# Antibody Fv edits against a Parcubacteria helix-turn-helix protein

The target is a DNA binding, helix-turn-helix domain containing protein from a Parcubacteria group bacterium.

Target sequence: MNDLKEELRDILLRHEGPEMAITAKTMAHMFGYKDDRAIRLAIRDLITEGLPVASLTENTPGYFIVTNRQQAEQYALSIKSRLISDAIRRRDFRRAADQWLTPAVQQKLI

Starting Fv, with heavy (HC) and light (LC) chains each numbered sequentially: VH: QVQLVQSGAEVKKPGSSVKVSCKASGGSLSSSSGWFSWVRQAPGQGLEWMGGINFISGAINYAQKFQGRVTITADESTSTAYMELSSLRSEDTAVYYCARFRVTSGMHVWGQGTTVTVSS VL: DIQMTQSPSSVSTSVGDRVTITCRASQDIDRFLAWYQQKPGKAPKLLIYDASSLESGVPSRFSGSGSGTDFTLTISTLQPEDFATYYCQQLFSPPRTFGGGTKVDIK

A model of the two together, with the target as the first chain:
Amino acid sequence: MNDLKEELRDILLRHEGPEMAITAKTMAHMFGYKDDRAIRLAIRDLITEGLPVASLTENTPGYFIVTNRQQAEQYALSIKSRLISDAIRRRDFRRAADQWLTPAVQQKLI
Amino acid sequence: QVQLVQSGAEVKKPGSSVKVSCKASGGSLSSSSGWFSWVRQAPGQGLEWMGGINFISGAINYAQKFQGRVTITADESTSTAYMELSSLRSEDTAVYYCARFRVTSGMHVWGQGTTVTVSS
Amino acid sequence: DIQMTQSPSSVSTSVGDRVTITCRASQDIDRFLAWYQQKPGKAPKLLIYDASSLESGVPSRFSGSGSGTDFTLTISTLQPEDFATYYCQQLFSPPRTFGGGTKVDIK
């Protein structure tokens, strides 16, 4: 069992809505960590386990528990946008790699 | 439940160092709780937090009073934590405790304490 | 560093009395406060965490309250085994400082 994850659950349940958001950096300081990587990984695990933790990267940094469907959908859409961007990047990379790695000699071989 | 067993009492001369051990039994130091702390208590005095280590992240924090004199380490393979205090003075005479620490629930498991006496 | 000011430093009291101990933090620590009981020659024992949550096995005569900077430990009906020294500790940030302690003695 990951004790950090369970402690973060207790903390995050007090931070409902974007106006009550708490940053990963602040939580790292509370636990005495030098950076926030462990905090971010634990939050990812909490979401997997069913805790509706969202974050807004513009103007309201930090993590919070959603209090309505609009907040949940806004965060879900931000995740979807990143997935689409990555899919486009993967397609463009494959095209570039195929073009770059096709030698002139191989083009003669059917 | 985890139990914490500390090394035995020590008598030291001023200027020397002491290294106190704390062994966890009934569980691993790294598997359930990340934080492990050292607290001391001089005769007739209150509790003084010295520092702590997180076995999962490797994070270490020292109280400013002990910065430069204290070293906290851990050995996962033996489930043992260590605290070394250098440049001992008579005012370092105290009982030294190890404890498991959680930010949300405090120090819920304590070792039995190790008496360190510093005298000439 | 967050300073913890605990009062009174001692109290003389009788079995059956209500005892109140206070702890003040130098800054807002939310509810990240614990209370400990210590008897002579023994390690401290956790009584209360998160300001008001009772640790498993601790009698219900013990209670904690407060948030922010002001916290209280109450023993509703003192028992003979409750004569001890009590400490608060903040857990909001390192260093995890303790209060100065309150000795509860028989009158």

All structures and outcomes here come from computation, and none has been measured in the laboratory.

Mutant 1. HC R102K leaves predicted affinity about level, so the starting design remains the incumbent. In CDR-H3, lysine lies against target E7 as arginine does, suggesting that either long, positive side chain suits this acidic neighbour.

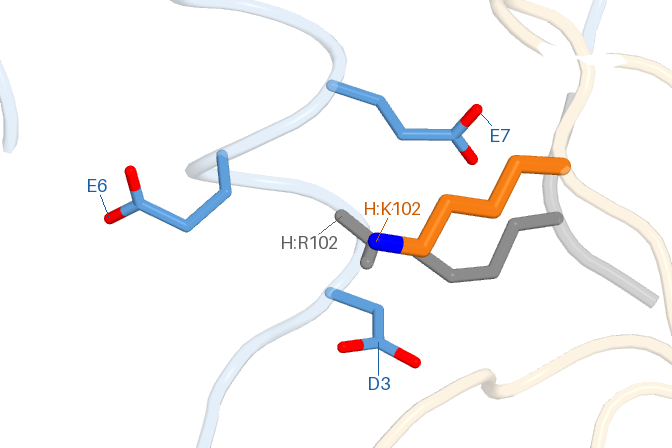
HC R102K near target D3, E6 and E7, with the old side chain gray, the new one orange and target residues blue. In every panel, a dashed line is a polar contact in that particular model; the discussion ignores those that don't recur across predictions.

Mutant 2. HC I56G ranks better and becomes the incumbent. The CDR-H2 isoleucine has no stable contact, and glycine only grazes target Y33. Elsewhere, HC R102 gains a salt bridge to target E7, HC V103 reaches target M30, and LC F92 shifts from M30 to target T26, while contacts to target Y33 and R14 lapse. Removing the side chain may let the Fv settle differently.

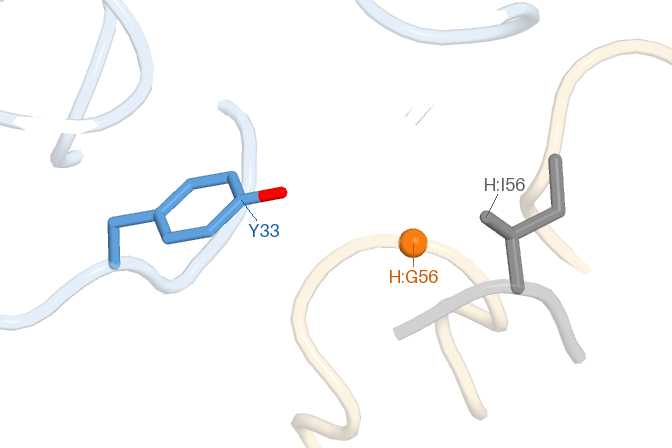
HC I56G near target Y33, with the old binder overlaid on the new pose.

Mutant 3. With HC G56F, computed binding goes down. Phenylalanine merely brushes target M1. Several starting contacts return and HC V103 leaves target M30, so bulk here seems partly to undo the rearrangement seen with glycine.

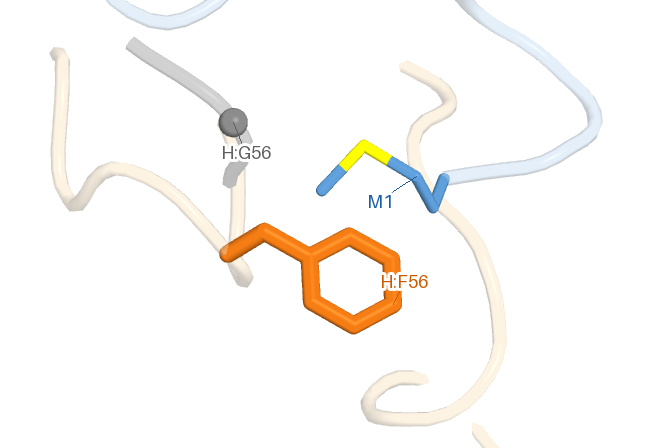
HC G56F near target M1, with the old binder overlaid on the new pose.

Mutant 4. HC T104Y ranks about the same and is not kept. This CDR-H3 threonine touches target D10 and I11 and hydrogen-bonds to E7 through its backbone. Tyrosine retains only the D10 contact, but a new salt bridge from HC R102 to target D3 may compensate.

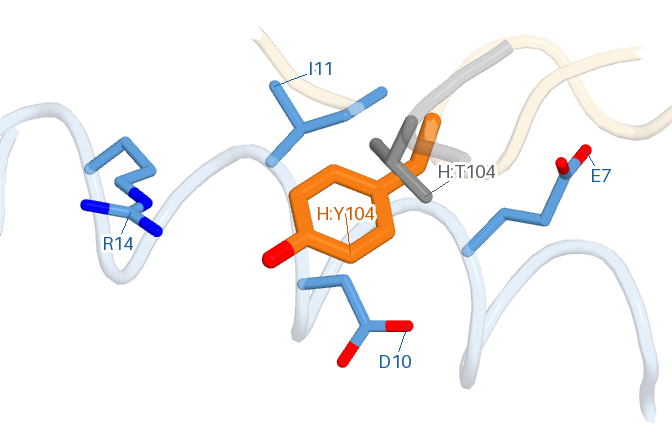
HC T104Y beside target E7, D10, I11 and R14.

Mutant 5. For LC F32W, predicted affinity falls. The CDR-L1 phenylalanine rests on hydrophobic target I11 and M30. Tryptophan keeps both and adds target R14, so the contacts do not explain the decline.

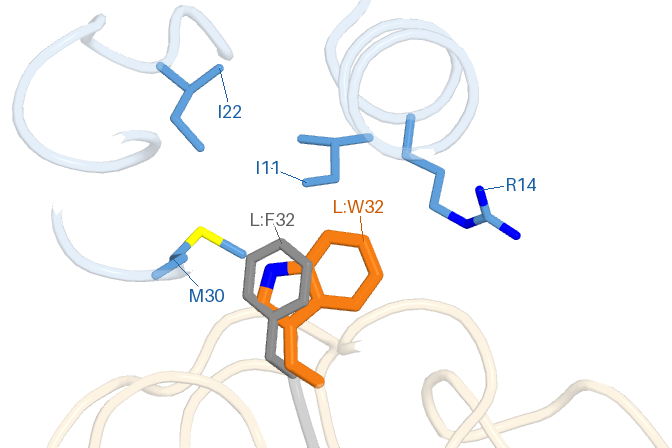
LC F32W among target I11, R14, I22 and M30.

Mutant 6. HC S33R ranks worse than the incumbent. In CDR-H1, serine skims target D3 and E7, whereas arginine skims target M1 and D3 without forming a salt bridge. The cost probably arises in CDR-H3, where HC R102 loses its bridge to E7 and HC V103 leaves target M30.

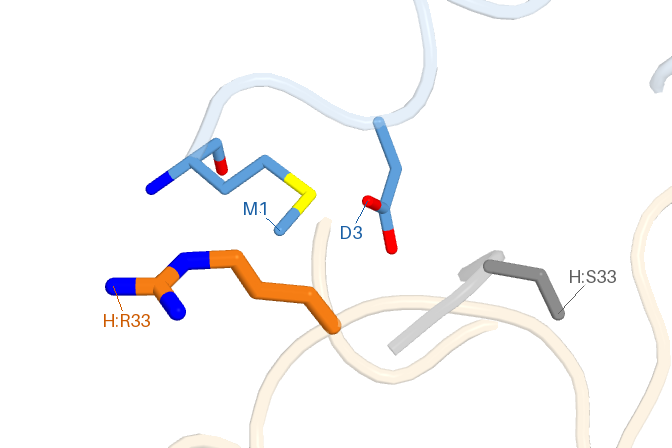
HC S33R near target M1 and D3, with the old binder overlaid on the new pose.

Mutant 7. With HC G56R, predicted affinity decreases. Arginine engages more than glycine, hydrogen-bonding to the target M1 backbone and leaning on D3, yet the bridge from HC R102 to target E7 disappears. Isoleucine, phenylalanine and arginine all trail glycine, suggesting that this position needs space or backbone freedom.

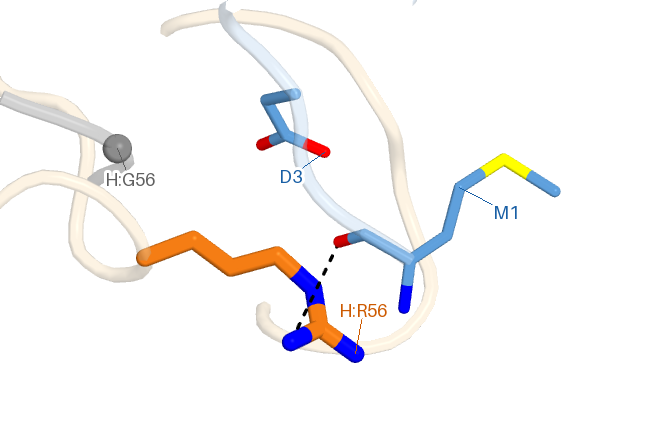
HC G56R near target M1 and D3, with the old binder overlaid on the new pose.

Mutant 8. LC F92I makes computed binding go up and joins HC I56G in the incumbent. Both side chains meet target T26 from CDR-L3. HC S32 now hydrogen-bonds to target D3 and LC F32 reaches target I22, so the smaller hydrophobic residue may allow a closer fit elsewhere.

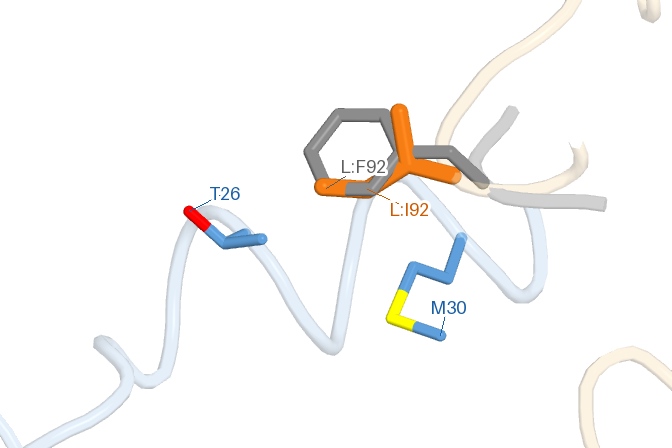
LC F92I beside target T26 and M30.

Mutant 9. With LC R96Y, predicted affinity rises, and the edit is carried forward. Tyrosine preserves the hydrogen bond this CDR-L3 arginine makes to the target M30 backbone, while HC N54 gains contact with target F31. A neutral aromatic donor may suit this largely nonpolar patch better than a charged one.

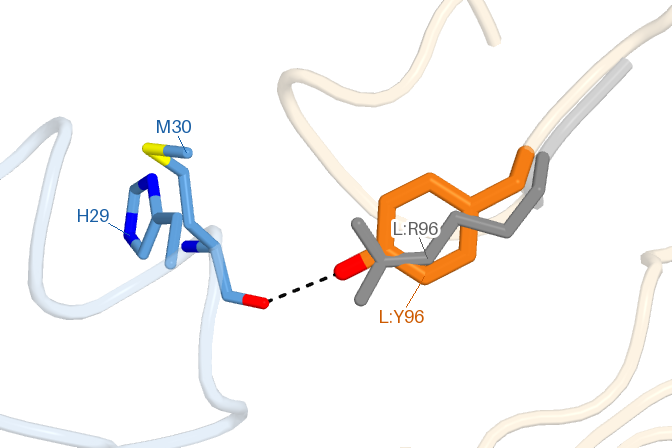
LC R96Y beside target H29 and M30.

Mutant 10. HC S57T ranks far worse. The CDR-H2 serine hydrogen-bonds to the target F31 backbone and nestles against G32 and Y33. Threonine keeps the bond but presses on F31 instead of G32. HC N54 loses F31, and HC T104 loses a hydrogen bond to target E7. Even an added methyl group appears to crowd this site.

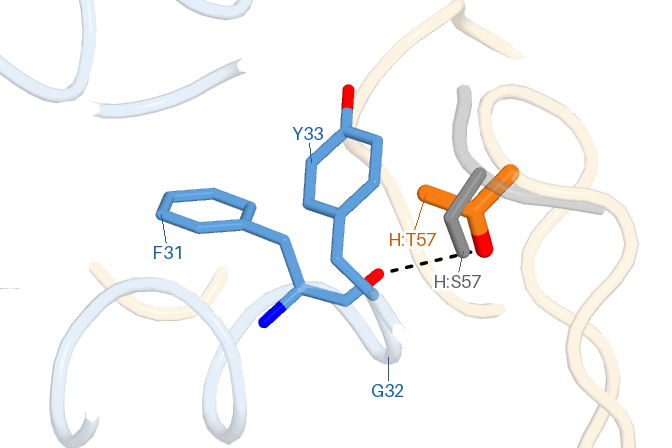
HC S57T against target F31, G32 and Y33.

Mutant 11. LC S93K leaves computed binding essentially unchanged, and the incumbent stands. Serine and lysine alike only graze target H29, which suggests that this CDR-L3 position is peripheral. A new backbone hydrogen bond from HC S33 to target D3 brings no evident benefit.

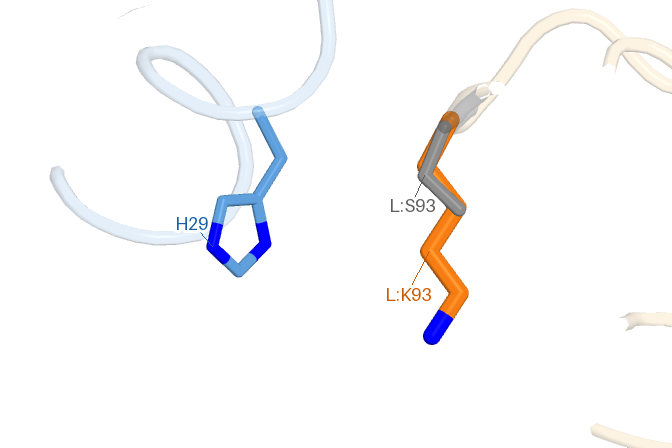
LC S93K near target H29.

Mutant 12. With HC S57L, predicted affinity falls sharply. The complex cannot be modelled reliably, so leucine's contacts are unknown. It lacks serine's hydroxyl and is plausibly too large for the space beside target F31, G32 and Y33.

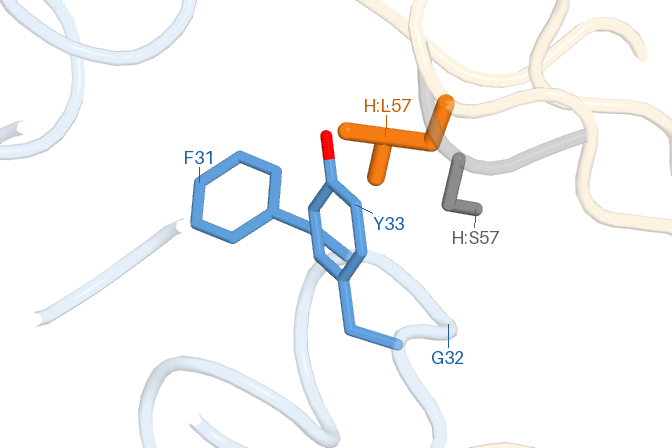
HC S57L near target F31, G32 and Y33, with the mutant overlaid on the earlier design's pose.

Mutant 13. HC N54T sends computed binding down steeply. Asparagine in CDR-H2 sits against target F31, which threonine hardly reaches. HC W35 also loses F31, and HC S57 no longer fits closely against target G32. New hydrogen bonds from HC S57 and LC R31 to the target backbone apparently cannot replace that packing.

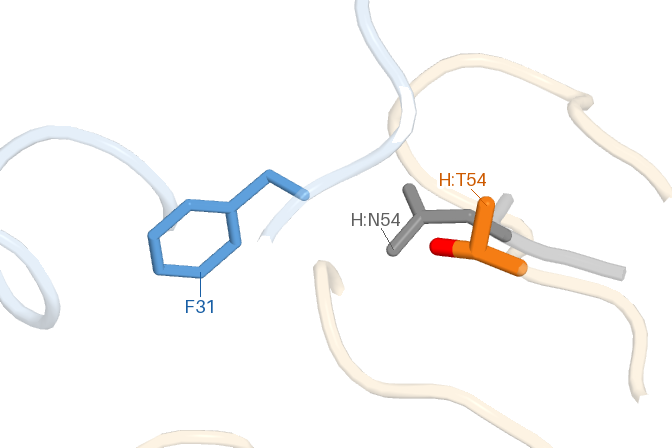
HC N54T beside target F31.

Mutant 14. HC R102P ranks worse. Arginine lies along target E7 and forms a salt bridge with it, whereas proline makes no lasting contact. Given the earlier tolerance of lysine, lost reach and charge are likely causes, although proline may also constrain the loop.

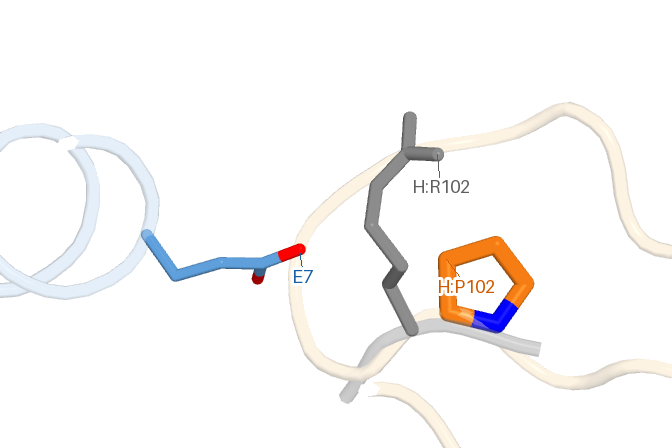
HC R102P near target E7.

Mutant 15. For LC D50A, predicted affinity holds steady, and the edit is not kept. The CDR-L2 aspartate's salt bridge to target R14 gives way to a simple contact from alanine, and HC T104 picks up target D10. The bridge seems dispensable, perhaps because water competes for these charges.

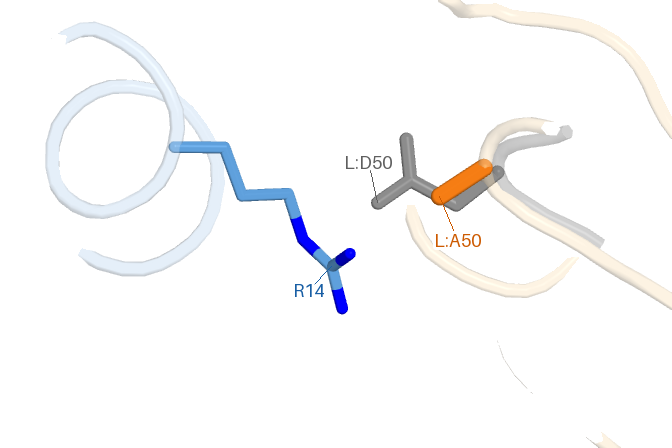
LC D50A beside target R14.

Mutant 16. With HC W35V, predicted affinity decreases greatly. The CDR-H1 tryptophan covers target F31 and G32 and hydrogen-bonds to the M30 backbone. Valine, short and without a side-chain donor, does neither, which probably explains the drop. LC D30 also loses its packing against target H15, and a new hydrogen bond from HC N54 to the F31 backbone is not enough to compensate.

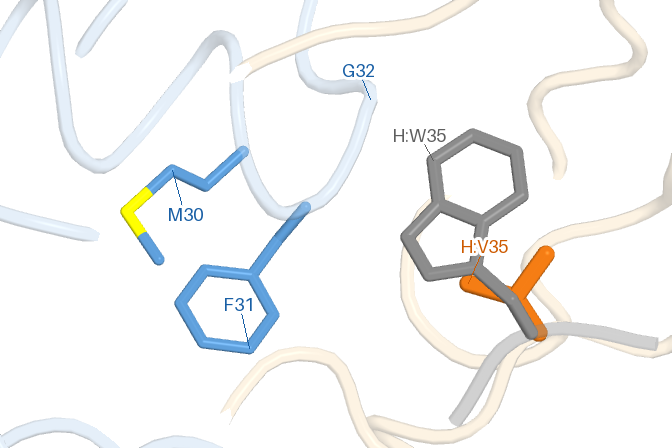
HC W35V near target M30, F31 and G32.

Mutant 17. HC S57M ranks far worse. Methionine touches target L4, F31 and Y33 but gives up serine's hydrogen bond. HC S33 loses F31, and HC W35 loses its hold on target M30 and G32. As with threonine and leucine, extra bulk seems to disrupt a tight fit.

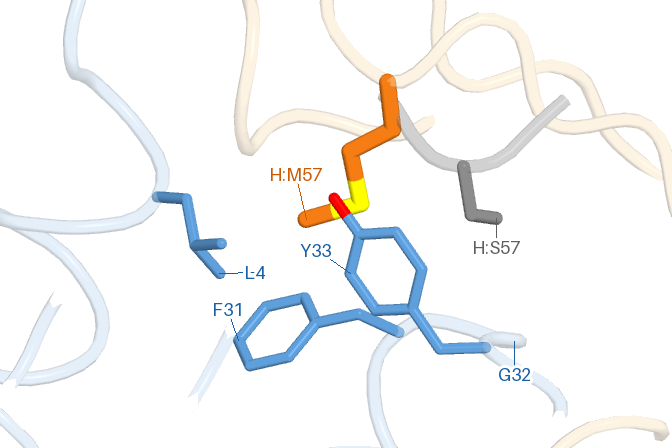
HC S57M among target L4, F31, G32 and Y33.

The best design is mutant 9, carrying HC I56G + LC F92I + LC R96Y. It ranks far better than the start, and its interface is predicted with moderate confidence.

Final sequence: VH: QVQLVQSGAEVKKPGSSVKVSCKASGGSLSSSSGWFSWVRQAPGQGLEWMGGINFGSGAINYAQKFQGRVTITADESTSTAYMELSSLRSEDTAVYYCARFRVTSGMHVWGQGTTVTVSS VL: DIQMTQSPSSVSTSVGDRVTITCRASQDIDRFLAWYQQKPGKAPKLLIYDASSLESGVPSRFSGSGSGTDFTLTISTLQPEDFATYYCQQLISPPYTFGGGTKVDIK

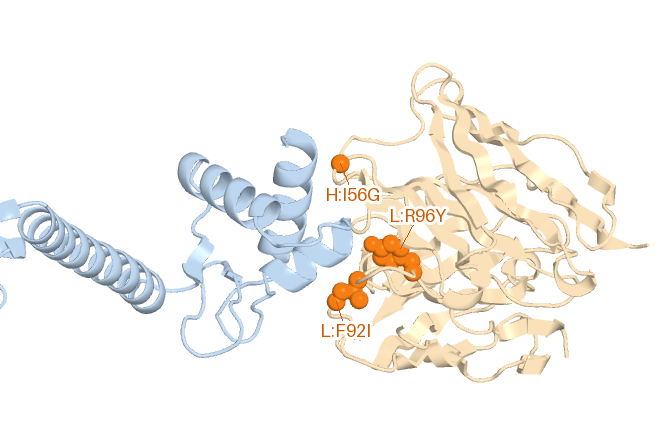
The final complex, with the target pale blue, the binder pale orange and side chains that differ from the start as orange spheres.

The predictions favor a binder that fits closely around target M30, F31, G32 and Y33. The most sensitive positions tested all face this stretch: HC W35 supplies a large ring and a hydrogen bond donor, HC N54 an amide against F31, and HC S57 a small hydroxyl group for the backbone. Glycine is preferred at HC 56, isoleucine at LC 92 beside target T26, and tyrosine at LC 96 as a neutral donor to the M30 backbone. Along the neighbouring helix, the models favor a long, positive side chain at HC 102 for target E7, and phenylalanine over tryptophan at LC 32 for target I11.

The substitutions tried at HC 104, LC 50 and LC 93 are tolerated without predicted gain. The predictions argue against enlarging HC 33, 56 or 57, shrinking HC 35, branching HC 54 near its backbone, or placing proline at HC 102. Extra contacts from a larger side chain bring no expected benefit when they come at the cost of the hold on target E7 or the M30 to Y33 stretch.